# Designing a minibinder against a Kribbella recombinase family protein

A binding site that mixes greasy and polar side chains poses a chemical problem: a partner must cover the nonpolar surface without stranding the charges and hydrogen-bonding groups beside it. Here the site lies on a recombinase family protein from Kribbella, possibly a single domain of it, and the partner is a helical minibinder of 83 residues.

Target sequence: MENNERITLAVGTRAVCGYLRKAFLMTSSEVDELRRSILDCAASQELTVDAIYEEELDRASDQLVECIGALIGADQPVLIIPSLLHFAGFGNPLEVRRDFQTQGIHVLVAQDSRPRS

Starting binder: QIFFFRNLEEFALKLFKNLGSIYKEIEEALKRAKSKKLRRLYENLRKILDKIEKGRKEGDIDAARIYAALYFYVLEKILEEEN

This is the structural model for those sequences.
Amino acid sequence: MENNERITLAVGTRAVCGYLRKAFLMTSSEVDELRRSILDCAASQELTVDAIYEEELDRASDQLVECIGALIGADQPVLIIPSLLHFAGFGNPLEVRRDFQTQGIHVLVAQDSRPRS
Amino acid sequence: QIFFFRNLEEFALKLFKNLGSIYKEIEEALKRAKSKKLRRLYENLRKILDKIEKGRKEGDIDAARIYAALYFYVLEKILEEEN
Repeated sequence: MENNERITLAVGTRAVCGYLRKAFLMTSSEVDELRRSILDCAASQELTVDAIYEEELDRASDQLVECIGALIGADQPVLIIPSLLHFAGFGNPLEVRRDFQTQGIHVLVAQDSRPRS
Repeated sequence: QIFFFRNLEEFALKLFKNLGSIYKEIEEALKRAKSKKLRRLYENLRKILDKIEKGRKEGDIDAARIYAALYFYVLEKILEEEN
């Protein structure tokens, strides 16, 4: 209950985190492409990704919970996901994105930022 | 990582057990809020609590857990703002 315990994280920092969910039959090459899309999206915004949180098949929410925890206390938190499908396990993906953004977490969707070739 | 996850789960369980009283606390805080920013943060908490309650009622534990984490995120912003 001490104020010091409430302020244990770094203050006044930008946190840039990626989040992705591994599908049951996804190959390692497909997962690498998802990681790359998050990193490319960050680079296009001149951001450096601090960590990428990857849900395994048997842990449906643990990594996103940890990811949200990593954003606590940041002045300008950013969350990058490959596509809105990675929010589908938690409700309507558009509503989930809006709910995060209402709290000041800037949600970038790598699919939306990729140039079409 | 493990430490935050354990504390958040314990926090989520407290939220689930006390939803009614937490709604009342938010309404009281809105009456006393001294700034638009603080009022908006408490309004955001109330909306997140609605999502937690929906997840609980529907048995959607993963949705409830994510919104509980977001609730805690906003609570930390409120504590900073009240400082």

Nothing here is measured experimentally; all structures and binding effects are computed predictions. Every mutation is in the binder, and each variant is compared with its parent, the best design up to that point.

## 1. Ile48Glu, Asp60Glu, Ala63Leu and Ile66Ala

In the parent, Ile48 rests on target Gln103, loop residue Asp60 grazes target Gly89, and Ala63 meets target Phe90. Ile66, in helix 3, lies against target Ser61, Leu64, Phe90 and Phe100. The takeaway is that predicted binding deteriorates sharply. No reliable pose emerges. Shrinking Ile66 may hollow out the nonpolar contact, but the four effects cannot be separated.

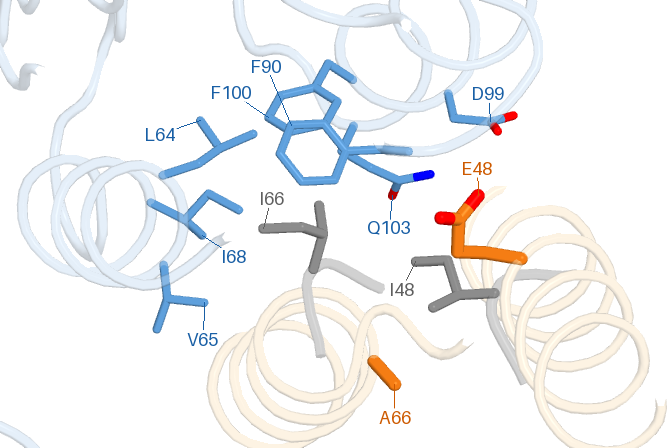
Ile66Ala and Ile48Glu are laid onto the parent's pose near target Leu64, Phe90, Phe100 and Gln103, with old side chains gray, new ones orange and target residues blue. Throughout, dashed lines are the polar contacts of just the one model drawn; the text follows the consensus of the predictions, so the two can differ.

## 2. Asn44Tyr

Asn44, in helix 2, packs against target Gln103 and hydrogen-bonds to it. Placed in the parent, tyrosine shifts predicted binding very unfavorably. The complex cannot be modelled with confidence. A bulky ring probably cannot reproduce the pairing of two compact amides.

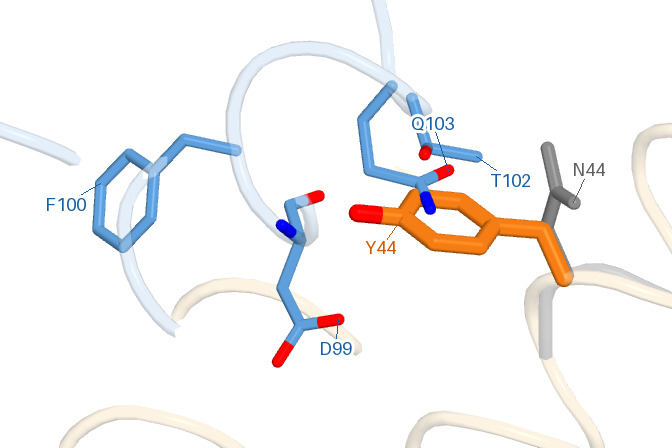
Asn44Tyr is laid onto the parent's pose near target Thr102 and Gln103.

## 3. Asp62Ala

Binder Asp62, in helix 3, touches target Ala60, Ser61 and Phe90 and hydrogen-bonds to the serine. For predicted binding, alanine is beneficial, and this variant becomes the parent. Ala62 keeps only the Phe90 contact, while binder Leu70 trades target Gln103 for Ile68. Removing a carboxylate from beside an aromatic ring may be worth more than the lost hydrogen bond.

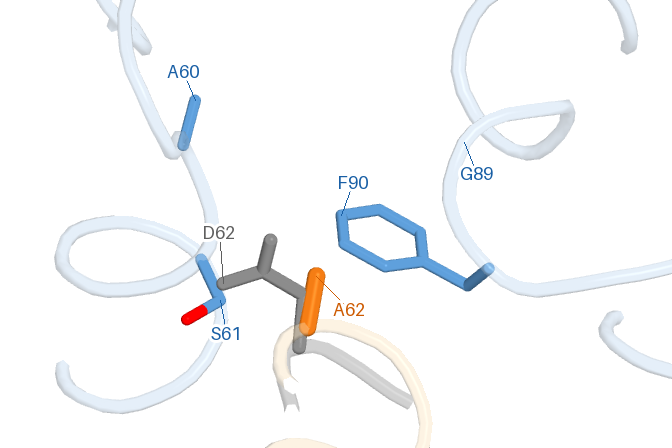
Asp62Ala is shown with target Ala60, Ser61, Gly89 and Phe90.

## 4. Leu8Tyr, Ile48Leu, Ala63Ser and Glu76Met

Binder Leu8, Ile48, Ala63 and Glu76 rest on target Val65, Gln103, Phe90 and Ile72, respectively. Against the parent, the variant is predicted to bind better, and all four mutations carry forward. Ser63 adds a hydrogen bond to the backbone of target Phe90, Tyr8 and Met76 keep their predecessors' partners, and Leu48 only brushes its own. The new bond and a nonpolar neighbor for target Ile72 are plausible gains, though neither is isolated.

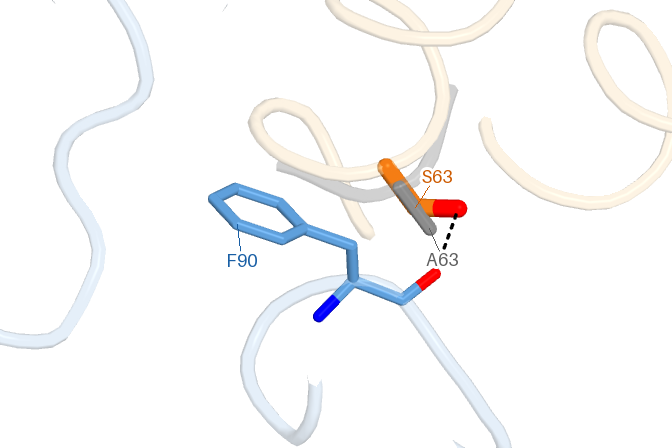
Ala63Ser is shown with target Phe90.

## 5. Tyr73Arg

Tyr73, in helix 3, lies against target Ile68, Leu71, Ile72, Gln103 and Ile105. The result is a steep decline in predicted binding. Arginine hydrogen-bonds to the backbone of target Leu71, Ile72 and Gln103 and touches Pro77 and Ile105, but leaves Ile68. These bonds apparently cannot replace a broad ring in a largely nonpolar hollow.

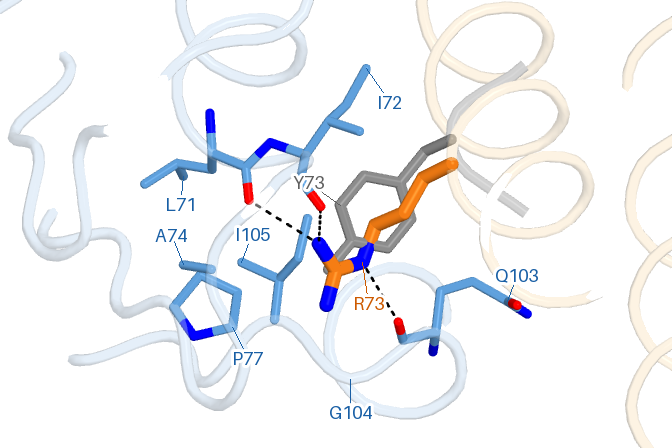
Tyr73Arg is shown with target Leu71, Ile72, Pro77, Gln103 and Ile105.

## 6. Tyr8Ile, Ala62Ile, Tyr67Phe and Met76Ile

Binder Tyr8, Ala62 and Met76 contact target Val65, Phe90 and Ile72, respectively, while Tyr67 hydrogen-bonds to target Asp99. Together, the mutations move predicted binding strongly in the wrong direction. Ile62 extends to target Arg59, Ala60 and Ser61, and the other packing partners remain. However, Phe67 cannot bond to the aspartate, and binder Lys77 loses its bond to the backbone of target Gln103. These polar losses may outweigh the added packing.

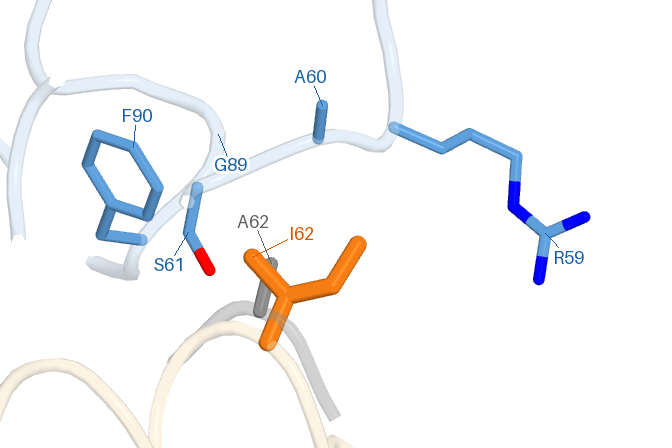
Ala62Ile is shown with target Arg59, Ala60, Ser61 and Phe90.

## 7. Ala62Met

Ala62 touches only target Phe90. For predicted binding, methionine is about neutral, and the parent stays. Met62 also reaches target Ala60 and Gly89, suggesting that this position has room to spare but little to gain from filling it.

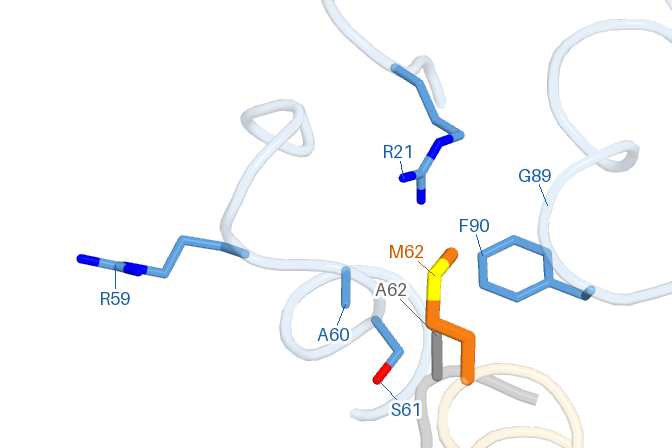
Ala62Met is shown with target Ala60, Gly89 and Phe90.

## 8. Gln1Ser, Phe5Pro, Tyr67Arg and Tyr73Arg

Binder Gln1 has no steady partner, Phe5 in helix 1 touches target Glu66, Tyr67 bonds to target Asp99, and Tyr73 occupies the hollow by target Ile72. Relative to the parent, predicted binding is far worse. Arg67 forms a salt bridge with target Asp99 and bonds to the Phe90 backbone, while Arg73 again bonds to the target backbone. Tyr73Arg is already damaging alone, and proline may disturb helix 1, so the salt bridge cannot be judged separately.

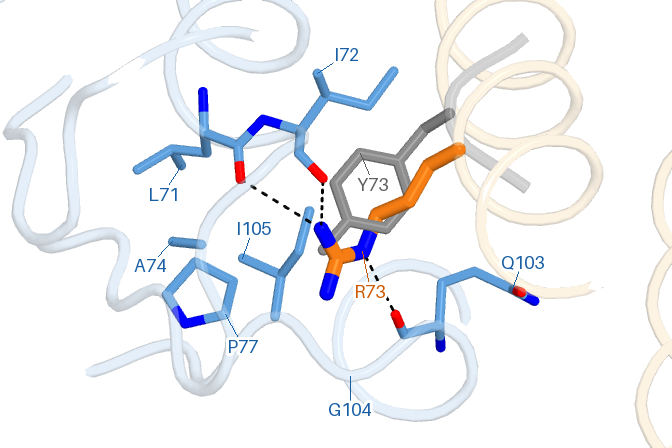
Tyr73Arg is shown with target Leu71, Ile72, Pro77, Gln103 and Ile105.

## 9. Tyr67Ser

Tyr67, in helix 3, both packs against target Asp99 and hydrogen-bonds to it. With serine here, predicted binding deteriorates greatly. Ser67 makes no lasting target contact. It retains a hydroxyl, but is probably too short to deliver it to the carboxylate.

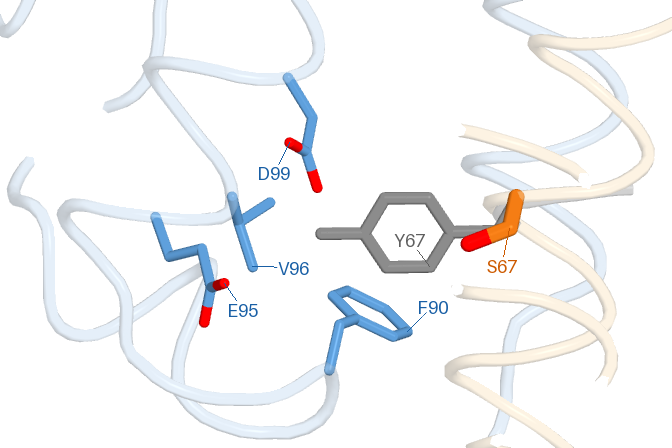
Tyr67Ser is shown with target Phe90, Glu95, Val96 and Asp99.

## 10. Gln1Ser, Phe5Val, Tyr73Met and Leu79Ile

Binder Gln1 and Leu79 lack steady contacts, Phe5 meets target Glu66, and Tyr73 spans the hollow from target Ile68 to Ile105. Introduced into the parent, this set shifts predicted binding very unfavorably. Val5 loses its partner, Met73 reaches only target Ile72 and Ile105, and binder Met76 slips off Ile72. Nonpolar character alone may be insufficient at position 73, although the other mutations could contribute.

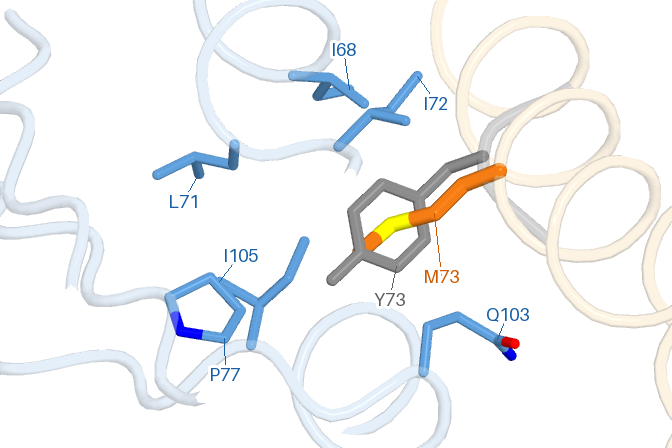
Tyr73Met is shown with target Ile68, Leu71, Ile72, Gln103 and Ile105.

## 11. Leu79Tyr

Leu79, late in helix 3, has no steady contact with the target. Tyrosine is roughly neutral for predicted binding and is not retained. It finds no partner either, as expected of a position outside the interface.

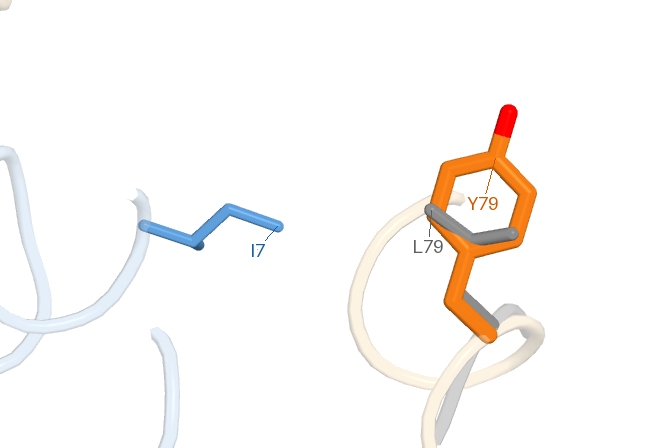
Leu79Tyr is shown with target Ile7.

## 12. Ala62Thr

Ala62 sits against target Phe90. Threonine gives predicted binding about equivalent to the parent's, so alanine remains. Thr62 hydrogen-bonds to the backbone of target Arg59 and packs on Arg59, Ser61 and Phe90. Since alanine, methionine and threonine perform alike, the earlier gain probably comes from removing aspartate.

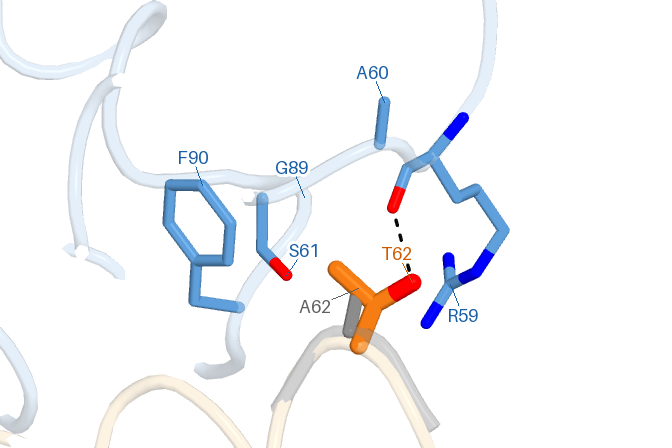
Ala62Thr is shown with target Arg59, Ser61 and Phe90.

## 13. Ala62Trp, Ser63Met, Ala69Asp and Tyr73Lys

Binder Ala62 and Ser63 meet target Phe90, Ala69 rests on target Val65 and Ile68, and Tyr73 fills the adjacent hollow. The upshot is a severe fall in predicted binding. There is no dependable pose to inspect. Charges at positions 69 and 73 would be costly to bury against nonpolar side chains, and the added bulk at 62 and 63 may also matter.

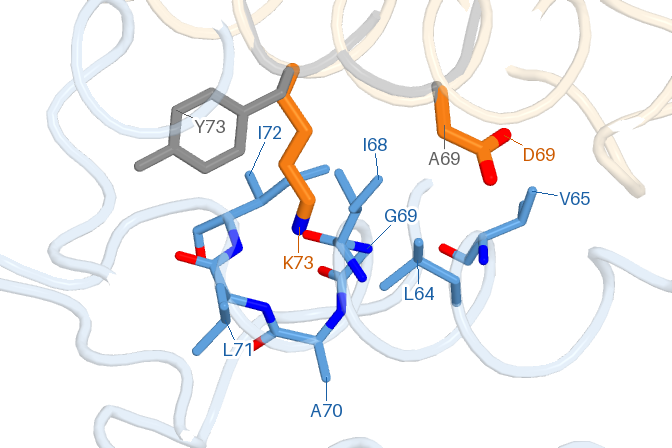
Tyr73Lys and Ala69Asp are laid onto the parent's pose near target Val65, Ile68, Leu71 and Ile72.

## 14. Tyr67Phe

Tyr67 offers target Asp99 both a ring and a hydrogen bond. Phenylalanine, placed in the parent, shifts predicted binding sharply downward. The ring still touches the aspartate, but the bond disappears and the pose moves. Taken with Tyr67Ser, this suggests that the site needs a donor held at sufficient reach. This mutation alone could also account for variant 6.

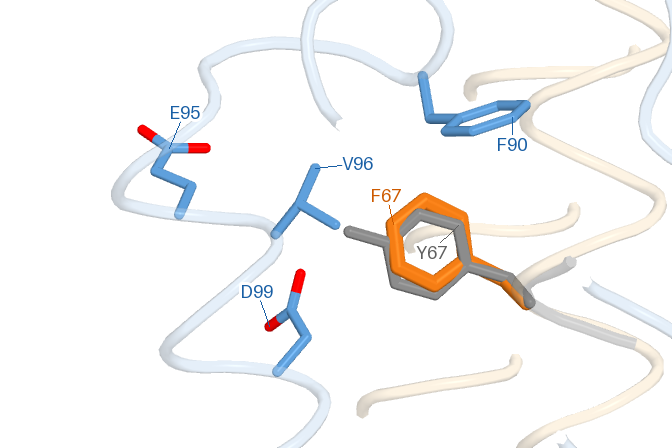
Tyr67Phe is shown with target Phe90, Glu95, Val96 and Asp99.

## 15. Leu48Trp, Asp60Phe, Leu70Met and Val74Pro

Binder Leu48 grazes target Gln103 and Val74 packs against it, while Asp60 brushes target Gly89 and Leu70 rests on target Ile68 and Phe100. For predicted binding, the combination is highly detrimental. Phe60 and Met70 gain contacts, but Trp48 has none, the pose shifts, and binder Asn44 loses its bond to target Gln103. Proline lacks a backbone hydrogen-bond donor and may distort helix 3, though its effect is not isolated.

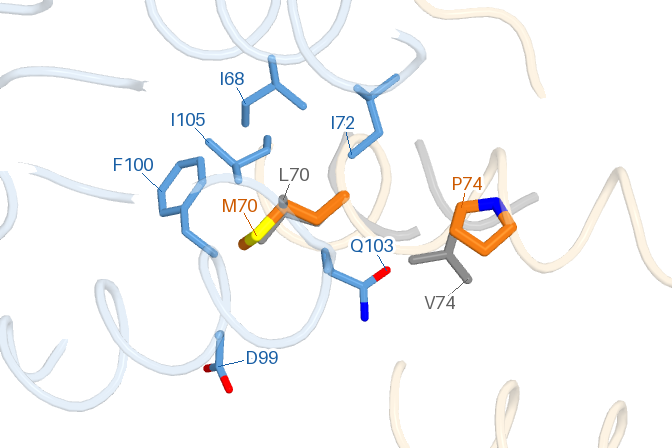
Leu70Met and Val74Pro are shown with target Ile68, Asp99, Phe100 and Gln103.

## 16. Phe3Leu, Phe4Thr, Leu48Phe and Leu79Glu

In helix 1, Phe3 touches target Thr8, and Phe4 touches target Ala10 and Gly69. Binder Leu48 skims target Gln103, and Leu79 has no steady partner. Compared with the parent, predicted binding is worse. Leu3 moves to target Gly69 and Ile72, Thr4 loses contact, and Phe48 reaches target Asp99 and Gln103. Binder Lys47 gains a salt bridge to target Asp99, but Asn44 loses its hydrogen bond. That loss and reduced aromatic packing may both contribute.

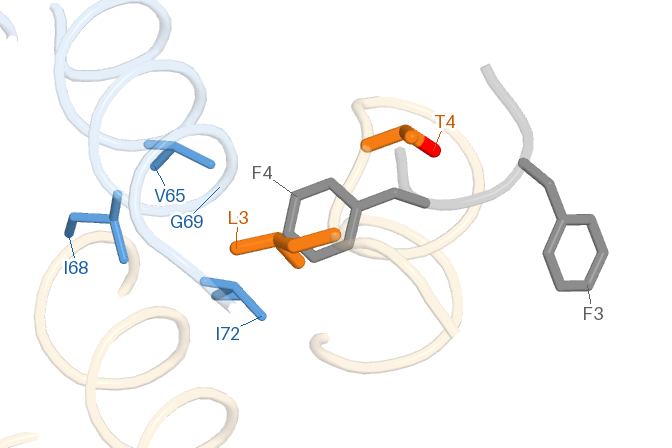
Phe3Leu and Phe4Thr are shown near target Gly69 and Ile72, with the parent laid onto the new pose.

## 17. Lys51Glu, Arg65Tyr, Ile66Val and Leu70Met

Lys51, in helix 2, forms salt bridges with target Glu95 and Asp99. Binder Arg65 skims target Ser61 and Val65, Ile66 meets target Leu64 and Phe90, and Leu70 meets target Ile68 and Phe100. The takeaway is that predicted binding deteriorates drastically. Glu51 puts a negative charge near target Asp99, Met70 leaves target Ile68, and the pose shifts, although Tyr65 and Val66 keep the same partners. Repulsion is a likely cause, but is not tested alone.

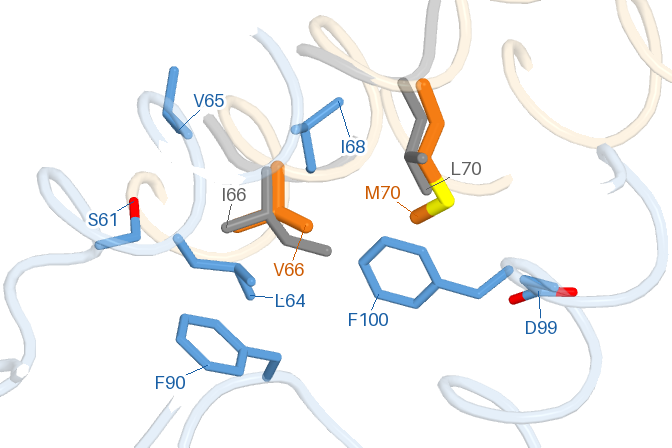
Ile66Val and Leu70Met are shown with target Leu64, Ile68, Phe90 and Phe100.

## What this target wants from a binder

The best design is variant 4, carrying Leu8Tyr, Ile48Leu, Asp62Ala, Ala63Ser and Glu76Met. It is predicted to bind far better than the starting design, with a confidently modelled interface.

Final binder: QIFFFRNYEEFALKLFKNLGSIYKEIEEALKRAKSKKLRRLYENLRKLLDKIEKGRKEGDIASARIYAALYFYVLMKILEEEN

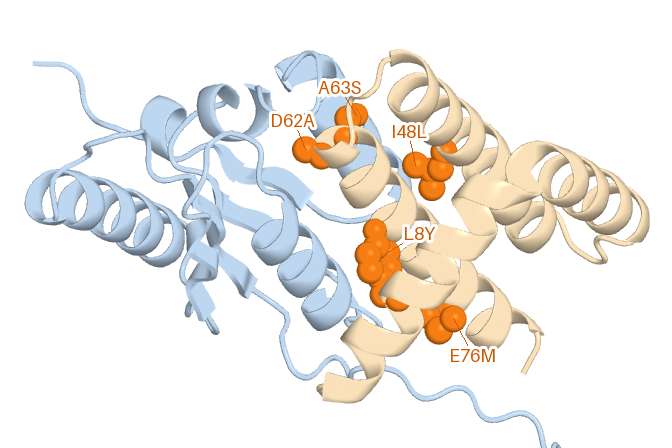
The final complex is shown with the target pale blue, the binder pale orange and side chains that differ from the start as orange spheres.

The predictions favor a nonpolar face on helix 3. Binder Ile66, Ala69, Leu70, Phe72 and Met76 cover target Leu64, Val65, Ile68, Ile72, Phe90 and Phe100, with the aromatic residues of helix 1 alongside. Position 73 appears to need a broad ring such as tyrosine to span the hollow between target Ile68 and Ile105.

Around this core, they favor well-placed polar groups. Single mutations support binder Tyr67 bonding to target Asp99 and the compact Asn44 pairing with target Gln103. Evidence is less direct for Lys51 beside target Glu95 and Asp99, and for Ser63 and Lys77 bonding to the target backbone. Position 62 does equally well with uncharged alanine, methionine or threonine, and position 79 accepts leucine or tyrosine.

The predictions disfavor aspartate at 62, arginine at 73, tyrosine at 44, and losing either the reach or the hydroxyl of Tyr67. Combined mutations also suggest avoiding helical prolines, charges in the nonpolar core and acidic residues facing target Asp99. Extra contacts alone are a poor guide to predicted binding at this site.